# Interface edits in an antibody Fv modelled against a PIN domain nuclease

The starting design is an antibody Fv set against a PIN domain nuclease from an Acidobacteriota bacterium, held mainly through VH.

Target sequence: MRFLVDTSVLLWSTAEEHKLNPRAKELLSSQSSELFLSAASAWEIAIKYALGILKLHASPELYIPEVLSAMDIHALGISLVHAIDAGKLPQHHRDPFDRMLVAQANTEQMVLLTADRIFEKYRVEQVFCGK

Starting design: VH: QVQLVQSGAEVKKPGASVKVSCKASGYLFVPYQIHWVRQAPGQRLEWMGWILSTLGATRYSQKFQDRVTITRDTSTTTAYMELSSLRSEDTAVYYCALQPLFGEPTFLGIWGQGTMVTVSS VL: DIVMTQSPDSLAVSLGERATINCKSSQSLLDSDFGKLKFAWYQQKPGQPPNLLIYWVSKRASGVPDRFSGSGSGTDFTLTISSLQAEDVAVYYCHQKLQNPHTFGGGTKVEIK

In silico complex, binder last:
């Protein structure tokens, strides 16, 4: 099964695994899971790091590639179709990164792994990973 | 500095199982992988799989997937590799190696001393 | 699986002379998303575990002398020992970590002529 991992779930899996519920840990650990990280999430991490809001063990240009490799997570680029579809989504909140994840998950037929209940407002297959 | 200390040499009969331990000692601030790599006498290094220190996620080489189990005990910072249904071809030195997720080098920079496993009748 | 092919299988070089070891991968080792080649060299002396020598093709690991250098691109990689020393007698292995399973070359045994 193909999963799109949101930013919080990625960050927790490397530093704060206790915040993940048992189902999230199982899906992230399973060799049968095909895991993806969006370029939108990479961009969000880079912005928050530059602003001093997000603390990482290494700068994003080191952190992201090594986490993807170590967790067997595939990079997912943003296509023009993704961008156009994300622009059509309702603005239930102001976070454009979340709308991009919804668009990509739907277009790529992926299940979103998320710790944010705001995604319940969107039509997207998802698994809640928080507690 | 981090060191990996493996369990001692083992002699096994065909059909048995072996479980090799790899204890990490020293100070390690970051998540890491423990890899298992074997080397039959006179042969190349052969990767078997890894376990992630967080989550306990594992990945196995397809060659070993039905016979190998890699586990960890976080309270003792010890990884284990268990290989079942042993054959004479499994006679090799089994190494554990550590790759930190972050920092440099993010390659197999720290190796255990190796564990000789001999499979004979 | 990515096949790693080393040449030569063995190499005899006089002390102070140059040793050159080649490794070819069956496909590009470039991580296209991040522009890094997922390739390393290891040195293994008799009775010892492997020791990381060079990573990311050309970056020397801590404590590795300047006489060791790596180069390459895509699928073709070279390890050079500019002036062979007695302590450099070992087997050298190339390694890729672009894909699971990780794979190693068959090794190159370096000896003093």
């Amino acid at each position: 099964m193909r999963f799109l991992v949101d930013t919080s779930v990625l960050l927790w899996s490397t530093a704060e695994e206790h915040k993940l519920n048992p189902r999230a840990k199982e899906l992230l650990s399973s060799q049968s899971s095909e895991l993806f990280l969006s370029a939108a999430s990479a961009w969000e991490i880079a912005i928050k790091y530059a602003l001093g809001i997000l603390k990482l063990h290494a700068s994003p240009e080191l952190y992201i590639p090594e986490v993807l490799s170590a967790m067997d997570i595939h990079a997912l680029g943003i296509s023009l179709v993704h961008a156009i579809d994300a622009g059509k989504l309702p603005q239930h909140h102001r976070d454009p990164f979340d709308r991009m994840l919804v668009a990509q998950a739907n277009t790529e037929q992926m299940v979103l792994l998320t710790a944010d209940r705001i995604f319940e407002k969107y039509r997207v297959e998802q698994v809640f990973c928080g507690k | 500095q981090v060191q990996l200390v493996q369990s001692g040499a083992e002699v096994k009969k065909p059909g048995a199982s072996v479980k090799v331990s790899c204890k990490a000692s020293g100070y390690l601030f970051v998540p890491y992988q423990i890899h298992w790599v074997r080397q039959a006498p006179g042969q190349r290094l052969e990767w078997m799989g890894w376990i992630l220190s967080t989550l306990g996620a594992t990945r196995y080489s397809q060659k070993f997937q039905d016979r190998v189990t890699i586990t960890r005990d976080t309270s003792t910072t010890t990884a284990y590799m268990e290989l079942s249904s042993l054959r004479s071809e499994d006679t090799a030195v089994y190494y554990c190696a550590l790759q930190p997720l972050f920092g440099e080098p993010t390659f197999l920079g720290i190796w255990g001393q190796g564990t000789m496993v001999t499979v004979s009748s | 699986d990515i096949v790693m092919t080393q040449s030569p299988d063995s190499l005899a070089v006089s002390l102070g002379e140059r040793a050159t070891i080649n490794c070819k991968s069956s496909q590009s080792l470039l991580d296209s998303d991040f522009g890094k080649l997922k390739f390393a060299w290891y040195q293994q002396k008799p009775g010892q575990p492997p020791n990381l020598l060079i990573y990311w093709v050309s970056k020397r690991a801590s404590g590795v002398p300047d006489r060791f250098s790596g180069s390459g691109s895509g699928t073709d990689f070279t390890l050079t020992i500019s002036s062979l020393q007695a302590e450099d007698v070992a087997v050298y292995y190339c390694h890729q970590k672009l894909q699971n399973p990780h794979t190693f070359g068959g090794g190159t045994k370096v000896e003093i002529k």

Numbering is sequential along each chain. Binder residues are labelled VH or VL, and unlabelled residues belong to the target.

CDR-H2 lies along the helical residues Ser13, Glu17, Lys25 and Ser29, and its VH Arg59 forms a salt bridge with Asp72. VH Gln33, VH Trp50 and VH Leu101 converge on Ala70, while VH Phe102 rests against His57, Tyr63 and Val67. VL Phe34 covers Ile64, Pro65 and Leu68, and VL Lys97 pairs with Glu66.

All structures and outcomes here are computed, and none has been confirmed by experiment. Each mutant is built on and compared with the reference, the best design so far.

## 1. VH L52F and VH T54K

Judged against the starting design, VH L52F with VH T54K confers improved predicted binding. VH Leu52 only grazes Met71, whereas the larger phenylalanine packs against both Ala70 and Met71. VH Lys54 gives up threonine's hydrogen bond to the Ser13 backbone, but lies against Thr14 and forms a salt bridge with Glu17. Fuller nonpolar packing and the new charge pair plausibly outweigh the losses, which include the VL Lys97 salt bridge. Both edits enter the reference.

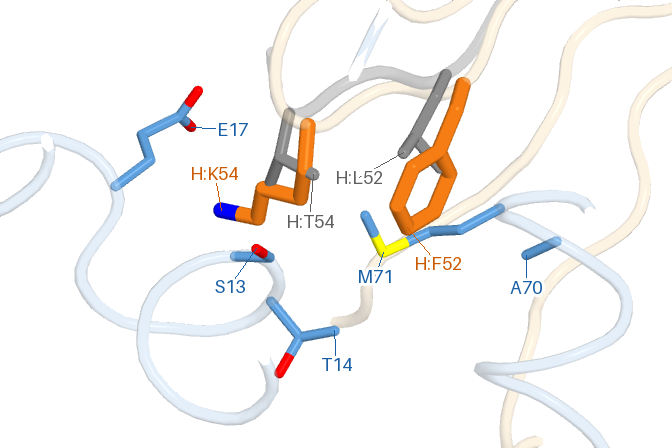
VH T54K and VH L52F beside Ser13, Thr14, Glu17, Ala70 and Met71, with old side chains gray, new ones orange and target residues blue. In every panel, a dashed line is a polar contact in that particular model; only those that persist from model to model count as bonds in the text.

## 2. VH Q33T and VH F52N

With VH Q33T and VH F52N, the mutant is predicted to be a far looser binder than the reference. The shorter VH Thr33 scarcely reaches Ala70 and loses glutamine's hydrogen bond to its backbone. VH Asn52 supplies such a bond, but forfeits the ring's packing on Ala70 and Met71. A polar contact seems a poor substitute for covering this nonpolar patch.

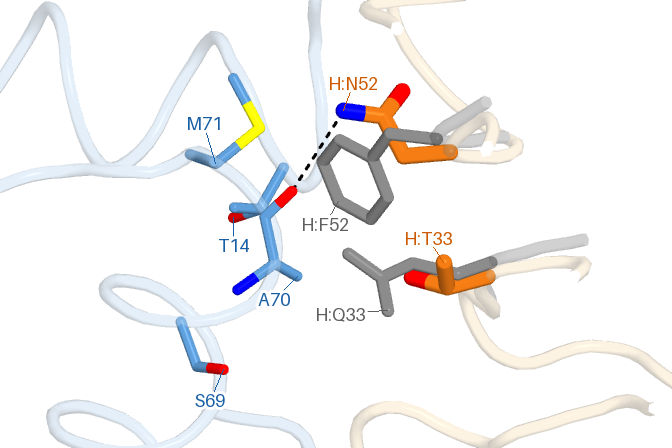
VH F52N and VH Q33T with Ser69, Ala70 and Met71.

## 3. VH F52Y and VH L55D

VH F52Y and VH L55D make the Fv bind much worse in the prediction. No reliable bound arrangement emerges, so the new contacts are unknown. In the reference, VH Leu55 packs against Ser13, Glu17, Lys25 and Leu28. Aspartate there could repel Glu17, and the tyrosine hydroxyl might fit poorly beside Met71.

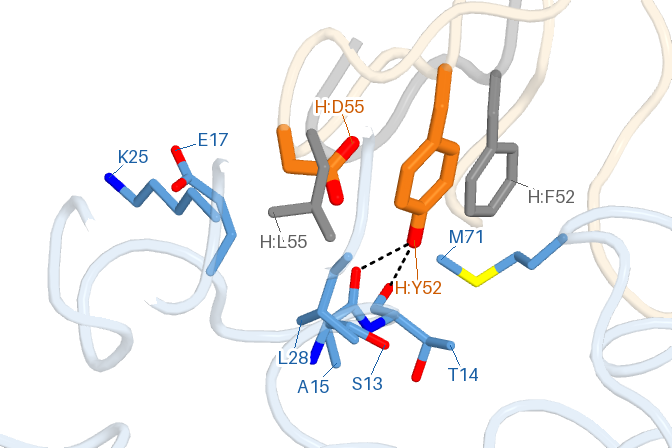
VH L55D and VH F52Y with Ser13, Glu17, Lys25, Leu28 and Met71.

## 4. VH L55G and VH G56D

Placed in the reference, VH L55G and VH G56D shift predicted binding unfavorably. VH Gly55 keeps the backbone hydrogen bond to Glu17 but has no side chain to pack, and the VH Lys54 salt bridge disappears. VH Asp56, like the glycine it replaces, only brushes Ser29, so it probably offers little in return.

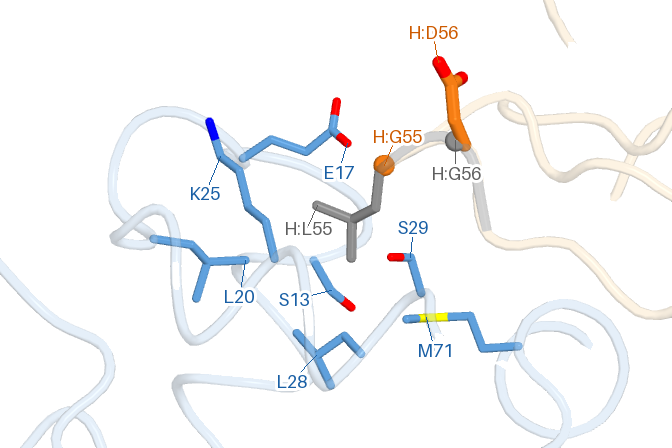
VH L55G and VH G56D with Ser13, Glu17, Lys25, Leu28 and Ser29.

## 5. VH L55H and VL F34V

For VH L55H with VL F34V, predicted binding is sharply down. VH His55 touches Ser13 and Met71 but leaves Glu17, Lys25 and Leu28, and the VH Lys54 salt bridge is again lost. VL Val34 keeps Pro65 but cannot span Ile64 and Leu68 as phenylalanine does. Two hydrophobic contact areas shrink at once, and either could drive the decline.

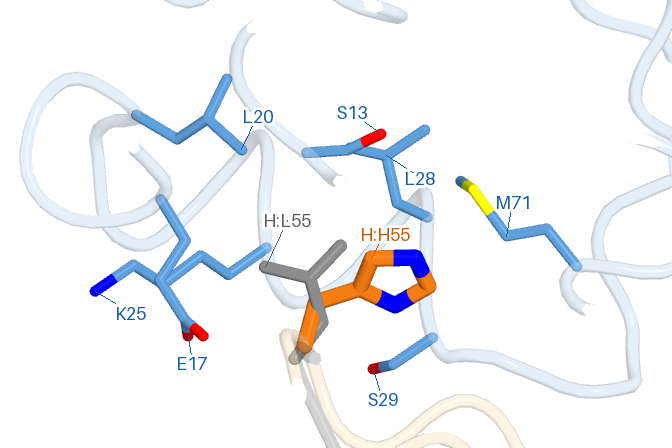
VH L55H with Ser13, Glu17, Lys25, Leu28 and Met71.

## 6. VH V30F and VH T58L

Relative to the reference, VH V30F with VH T58L confers essentially no change in predicted binding. VH Phe30 finds no stable partner where valine grazes His57, and VH Leu58 skims Ser29 and Gln31 just as threonine does. Hydrophobic bulk apparently adds little at the rim. The reference still carries only the edits of mutant 1.

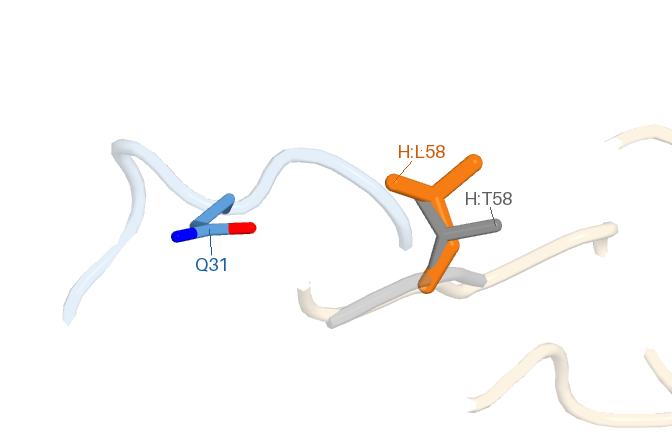
VH T58L with Gln31.

## 7. VH P31I and VH L101V

The mutant carrying VH P31I and VH L101V is a tighter predicted binder than the reference. VH Ile31 packs against Thr14, whereas proline lies against His57. VH Val101 keeps leucine's contacts with Glu66 and Ala70 using a smaller side chain. It may fit more comfortably, but the contacts do not clearly explain the gain. Both edits are carried forward.

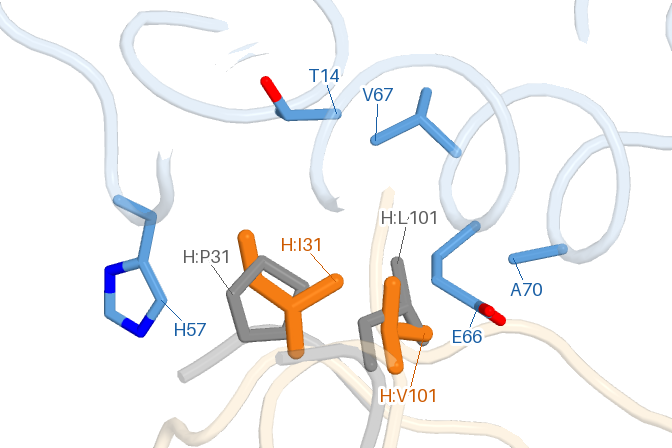
VH L101V and VH P31I with Thr14, His57, Glu66 and Ala70.

## 8. VH F102D and VH G103S

VH F102D and VH G103S make little difference to modelled binding. Of phenylalanine's partners His57, Ala58, Tyr63 and Val67, VH Asp102 retains only His57, and VH Ser103 just reaches Leu62. Backbone hydrogen bonds to Ser29 and Gln31 also go. New packing on Leu62 by VH Glu104 and VL Trp56, and a hydrogen bond from VH Thr106 to Glu66, may compensate.

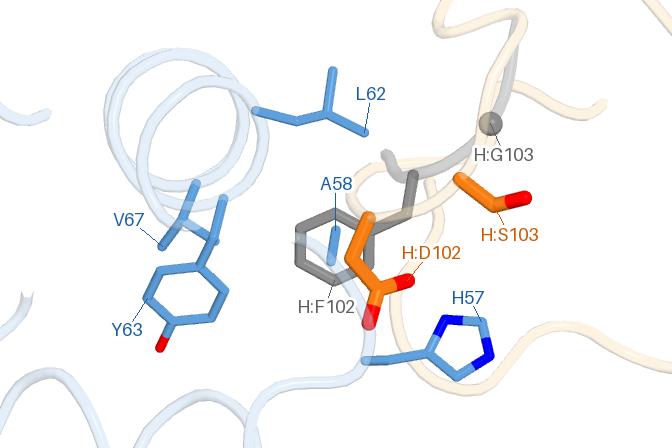
VH F102D and VH G103S with His57, Ala58, Leu62, Tyr63 and Val67.

## 9. VH F29D and VH F102D

Introducing VH F29D and VH F102D leaves predicted binding about where it was. VH position 29 has no lasting target contact with either residue, and VH Asp102 only skirts the patch around Tyr63. The Glu17 salt bridge and the same two hydrogen bonds are lost, while VL Trp56 meets Leu62 and VL Lys97 pairs with Glu66. Such rearrangement may again make up for the missing ring.

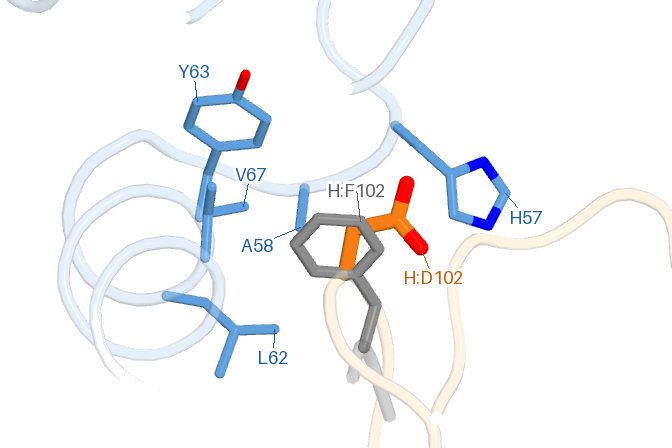
VH F102D with His57, Ala58, Leu62, Tyr63 and Val67.

## 10. VH I31P and VH Q33K

With VH I31P and VH Q33K, predicted binding is down. The restored VH Pro31 touches Thr14 and His57, and VH Lys33 hydrogen-bonds to the backbones of Ser69 and Ala70. However, VH Trp50 and VH Arg59 stop packing on Asp72, and VH Leu55 on Glu17. Lysine's length and charge may unsettle this central region.

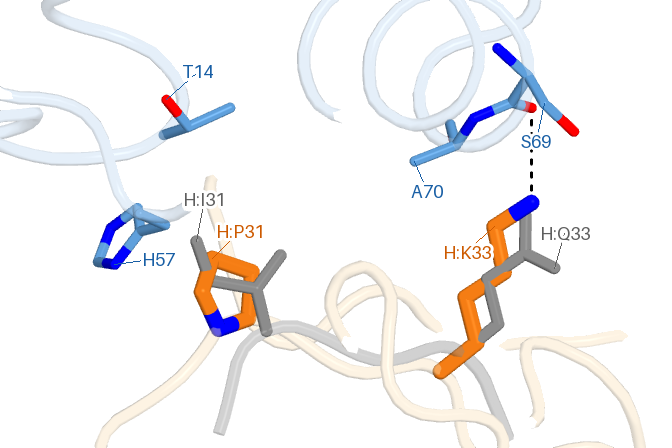
VH Q33K and VH I31P with Thr14, His57, Ser69 and Ala70.

## 11. VH Q33K and VH A57N

Compared with the reference, VH Q33K with VH A57N confers diminished predicted binding. VH Lys33 still packs on Ala70, but its hydrogen bond moves to the Ser69 backbone. VH Asn57 rests on Ser29 as alanine does, while VH Leu55 loses Glu17. A second decline with lysine suggests that a charge with no acidic partner suits this site poorly.

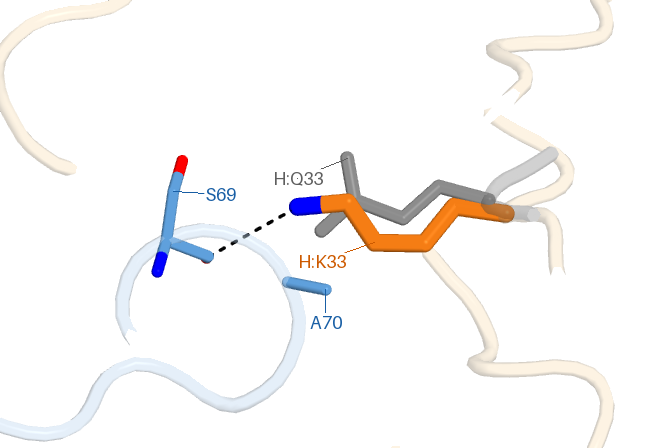
VH Q33K with Ser69 and Ala70.

## 12. VH I31P and VL K38Y

Bearing VH I31P and VL K38Y, the mutant is predicted to bind about as tightly as the reference. VH Pro31 trades Thr14 for His57, and VL Tyr38 grazes Pro65 where lysine grazes Ser69. Tolerance of proline here points toward VH L101V in mutant 7 and VH Q33K in mutant 10 as the influential edits, though neither is isolated.

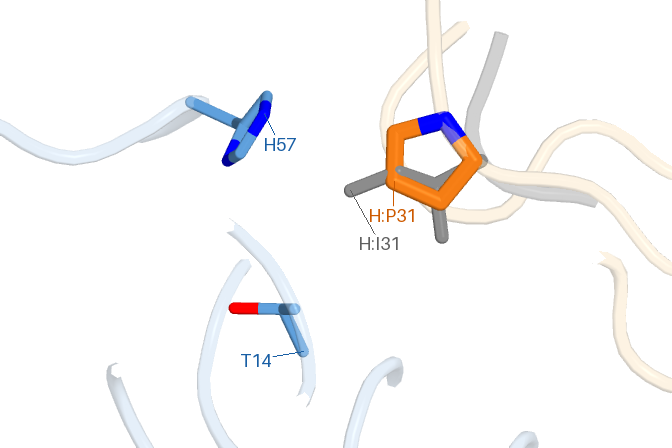
VH I31P with Thr14 and His57.

## 13. VH A57N and VL D33E

VH A57N and VL D33E leave the Fv binding no differently in the model. The new side chains keep their respective partners, Ser29 and Ala75. CDR-H2 loses its salt bridge and backbone hydrogen bond to Glu17, but the VH Thr58 backbone gains hydrogen bonds to Ser29 and Gln31, apparently an even exchange.

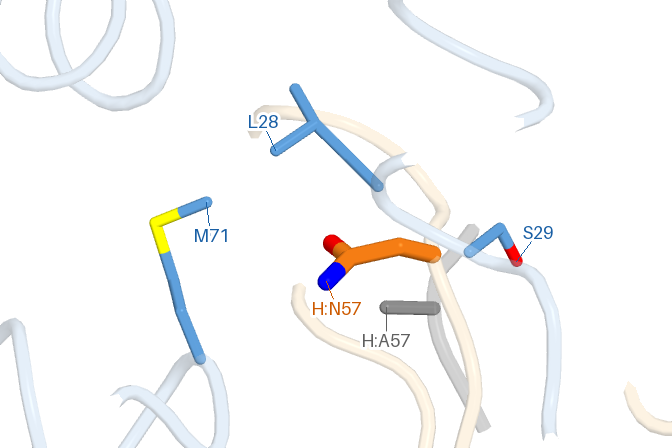
VH A57N with Leu28, Ser29 and Met71.

## 14. VH I31Y and VH A57N

Added to the reference, VH I31Y and VH A57N produce no clear shift in predicted binding. VH Tyr31 spans Thr14 and His57, hydrogen-bonding to both. VH Asn57 stays on Ser29, but VH Leu55 loses Glu17, as in every mutant with this asparagine. That loss may offset the tyrosine's extra contacts.

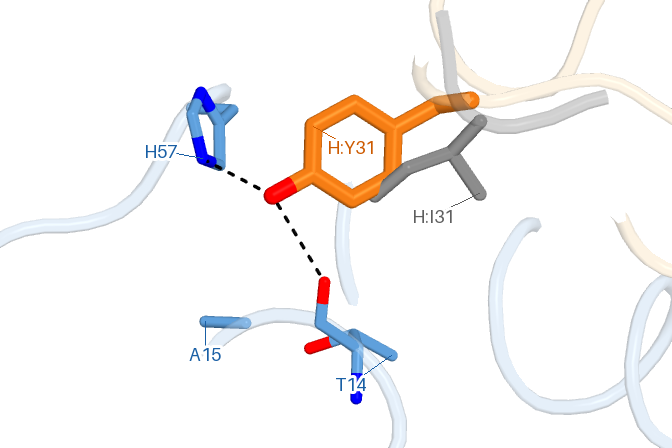
VH I31Y with Thr14, Ala15 and His57.

## 15. VH V101W and VH F102T

For VH V101W with VH F102T, computed binding falls. VH Trp101 keeps Glu66 and reaches Tyr63 but leaves Ala70, while VH Thr102 drops phenylalanine's packing and merely brushes Glu66. Since aspartate is tolerated at VH position 102, the bulky tryptophan is the likelier cause, although threonine may contribute.

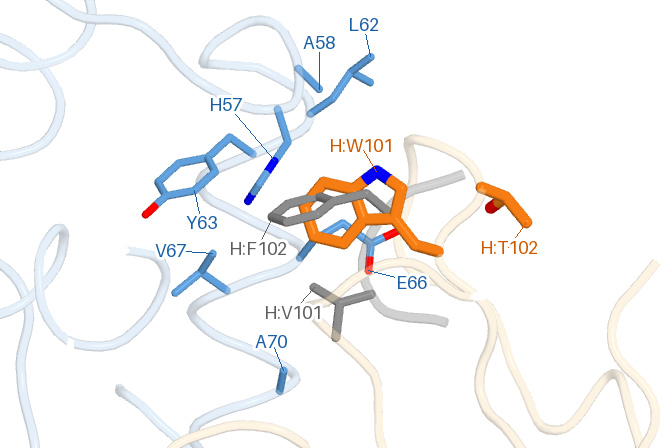
VH V101W and VH F102T with His57, Tyr63, Glu66, Val67 and Ala70.

## The final design and what the target favors

The best design is mutant 7, which carries VH P31I, L52F, T54K and L101V. It has a confidently modelled interface and is predicted to bind far better than the starting design.

Final design: VH: QVQLVQSGAEVKKPGASVKVSCKASGYLFVIYQIHWVRQAPGQRLEWMGWIFSKLGATRYSQKFQDRVTITRDTSTTTAYMELSSLRSEDTAVYYCALQPVFGEPTFLGIWGQGTMVTVSS VL: DIVMTQSPDSLAVSLGERATINCKSSQSLLDSDFGKLKFAWYQQKPGQPPNLLIYWVSKRASGVPDRFSGSGSGTDFTLTISSLQAEDVAVYYCHQKLQNPHTFGGGTKVEIK

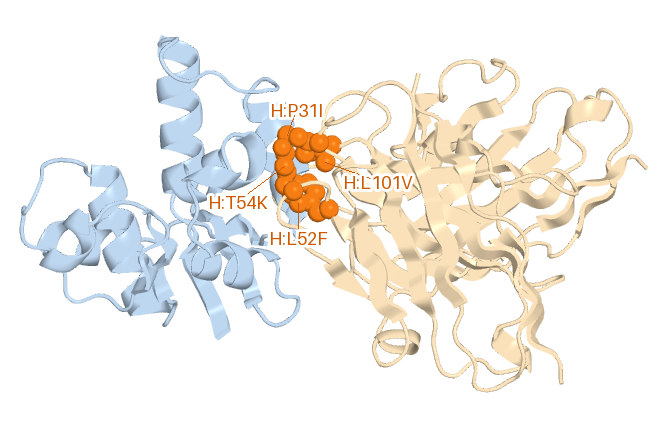
The whole final complex, with the target pale blue, the binder pale orange and side chains that differ from the start as orange spheres.

Because all edits come in pairs, preferences at single positions are inferences. The predictions favor close coverage of Ala70 and Met71, with phenylalanine at VH 52, neutral, hydrogen-bonding glutamine at VH 33 and compact valine at VH 101. They also favor leucine at VH 55 against Leu28, and phenylalanine at VL 34 over Ile64, Pro65 and Leu68. VH Arg59 pairs with Asp72 and VH Lys54 with Glu17, although the latter bridge can be lost without a net penalty.

VH 31 and VH 57 accept several side chains, VH 102 tolerates aspartate, and added bulk at VH 30 and VH 58 brings no predicted benefit. The changes to avoid are those found in the weaker predicted binders: threonine or lysine at VH 33, more polar residues at VH 52, glycine or polar residues at VH 55, tryptophan at VH 101 and a smaller side chain at VL 34.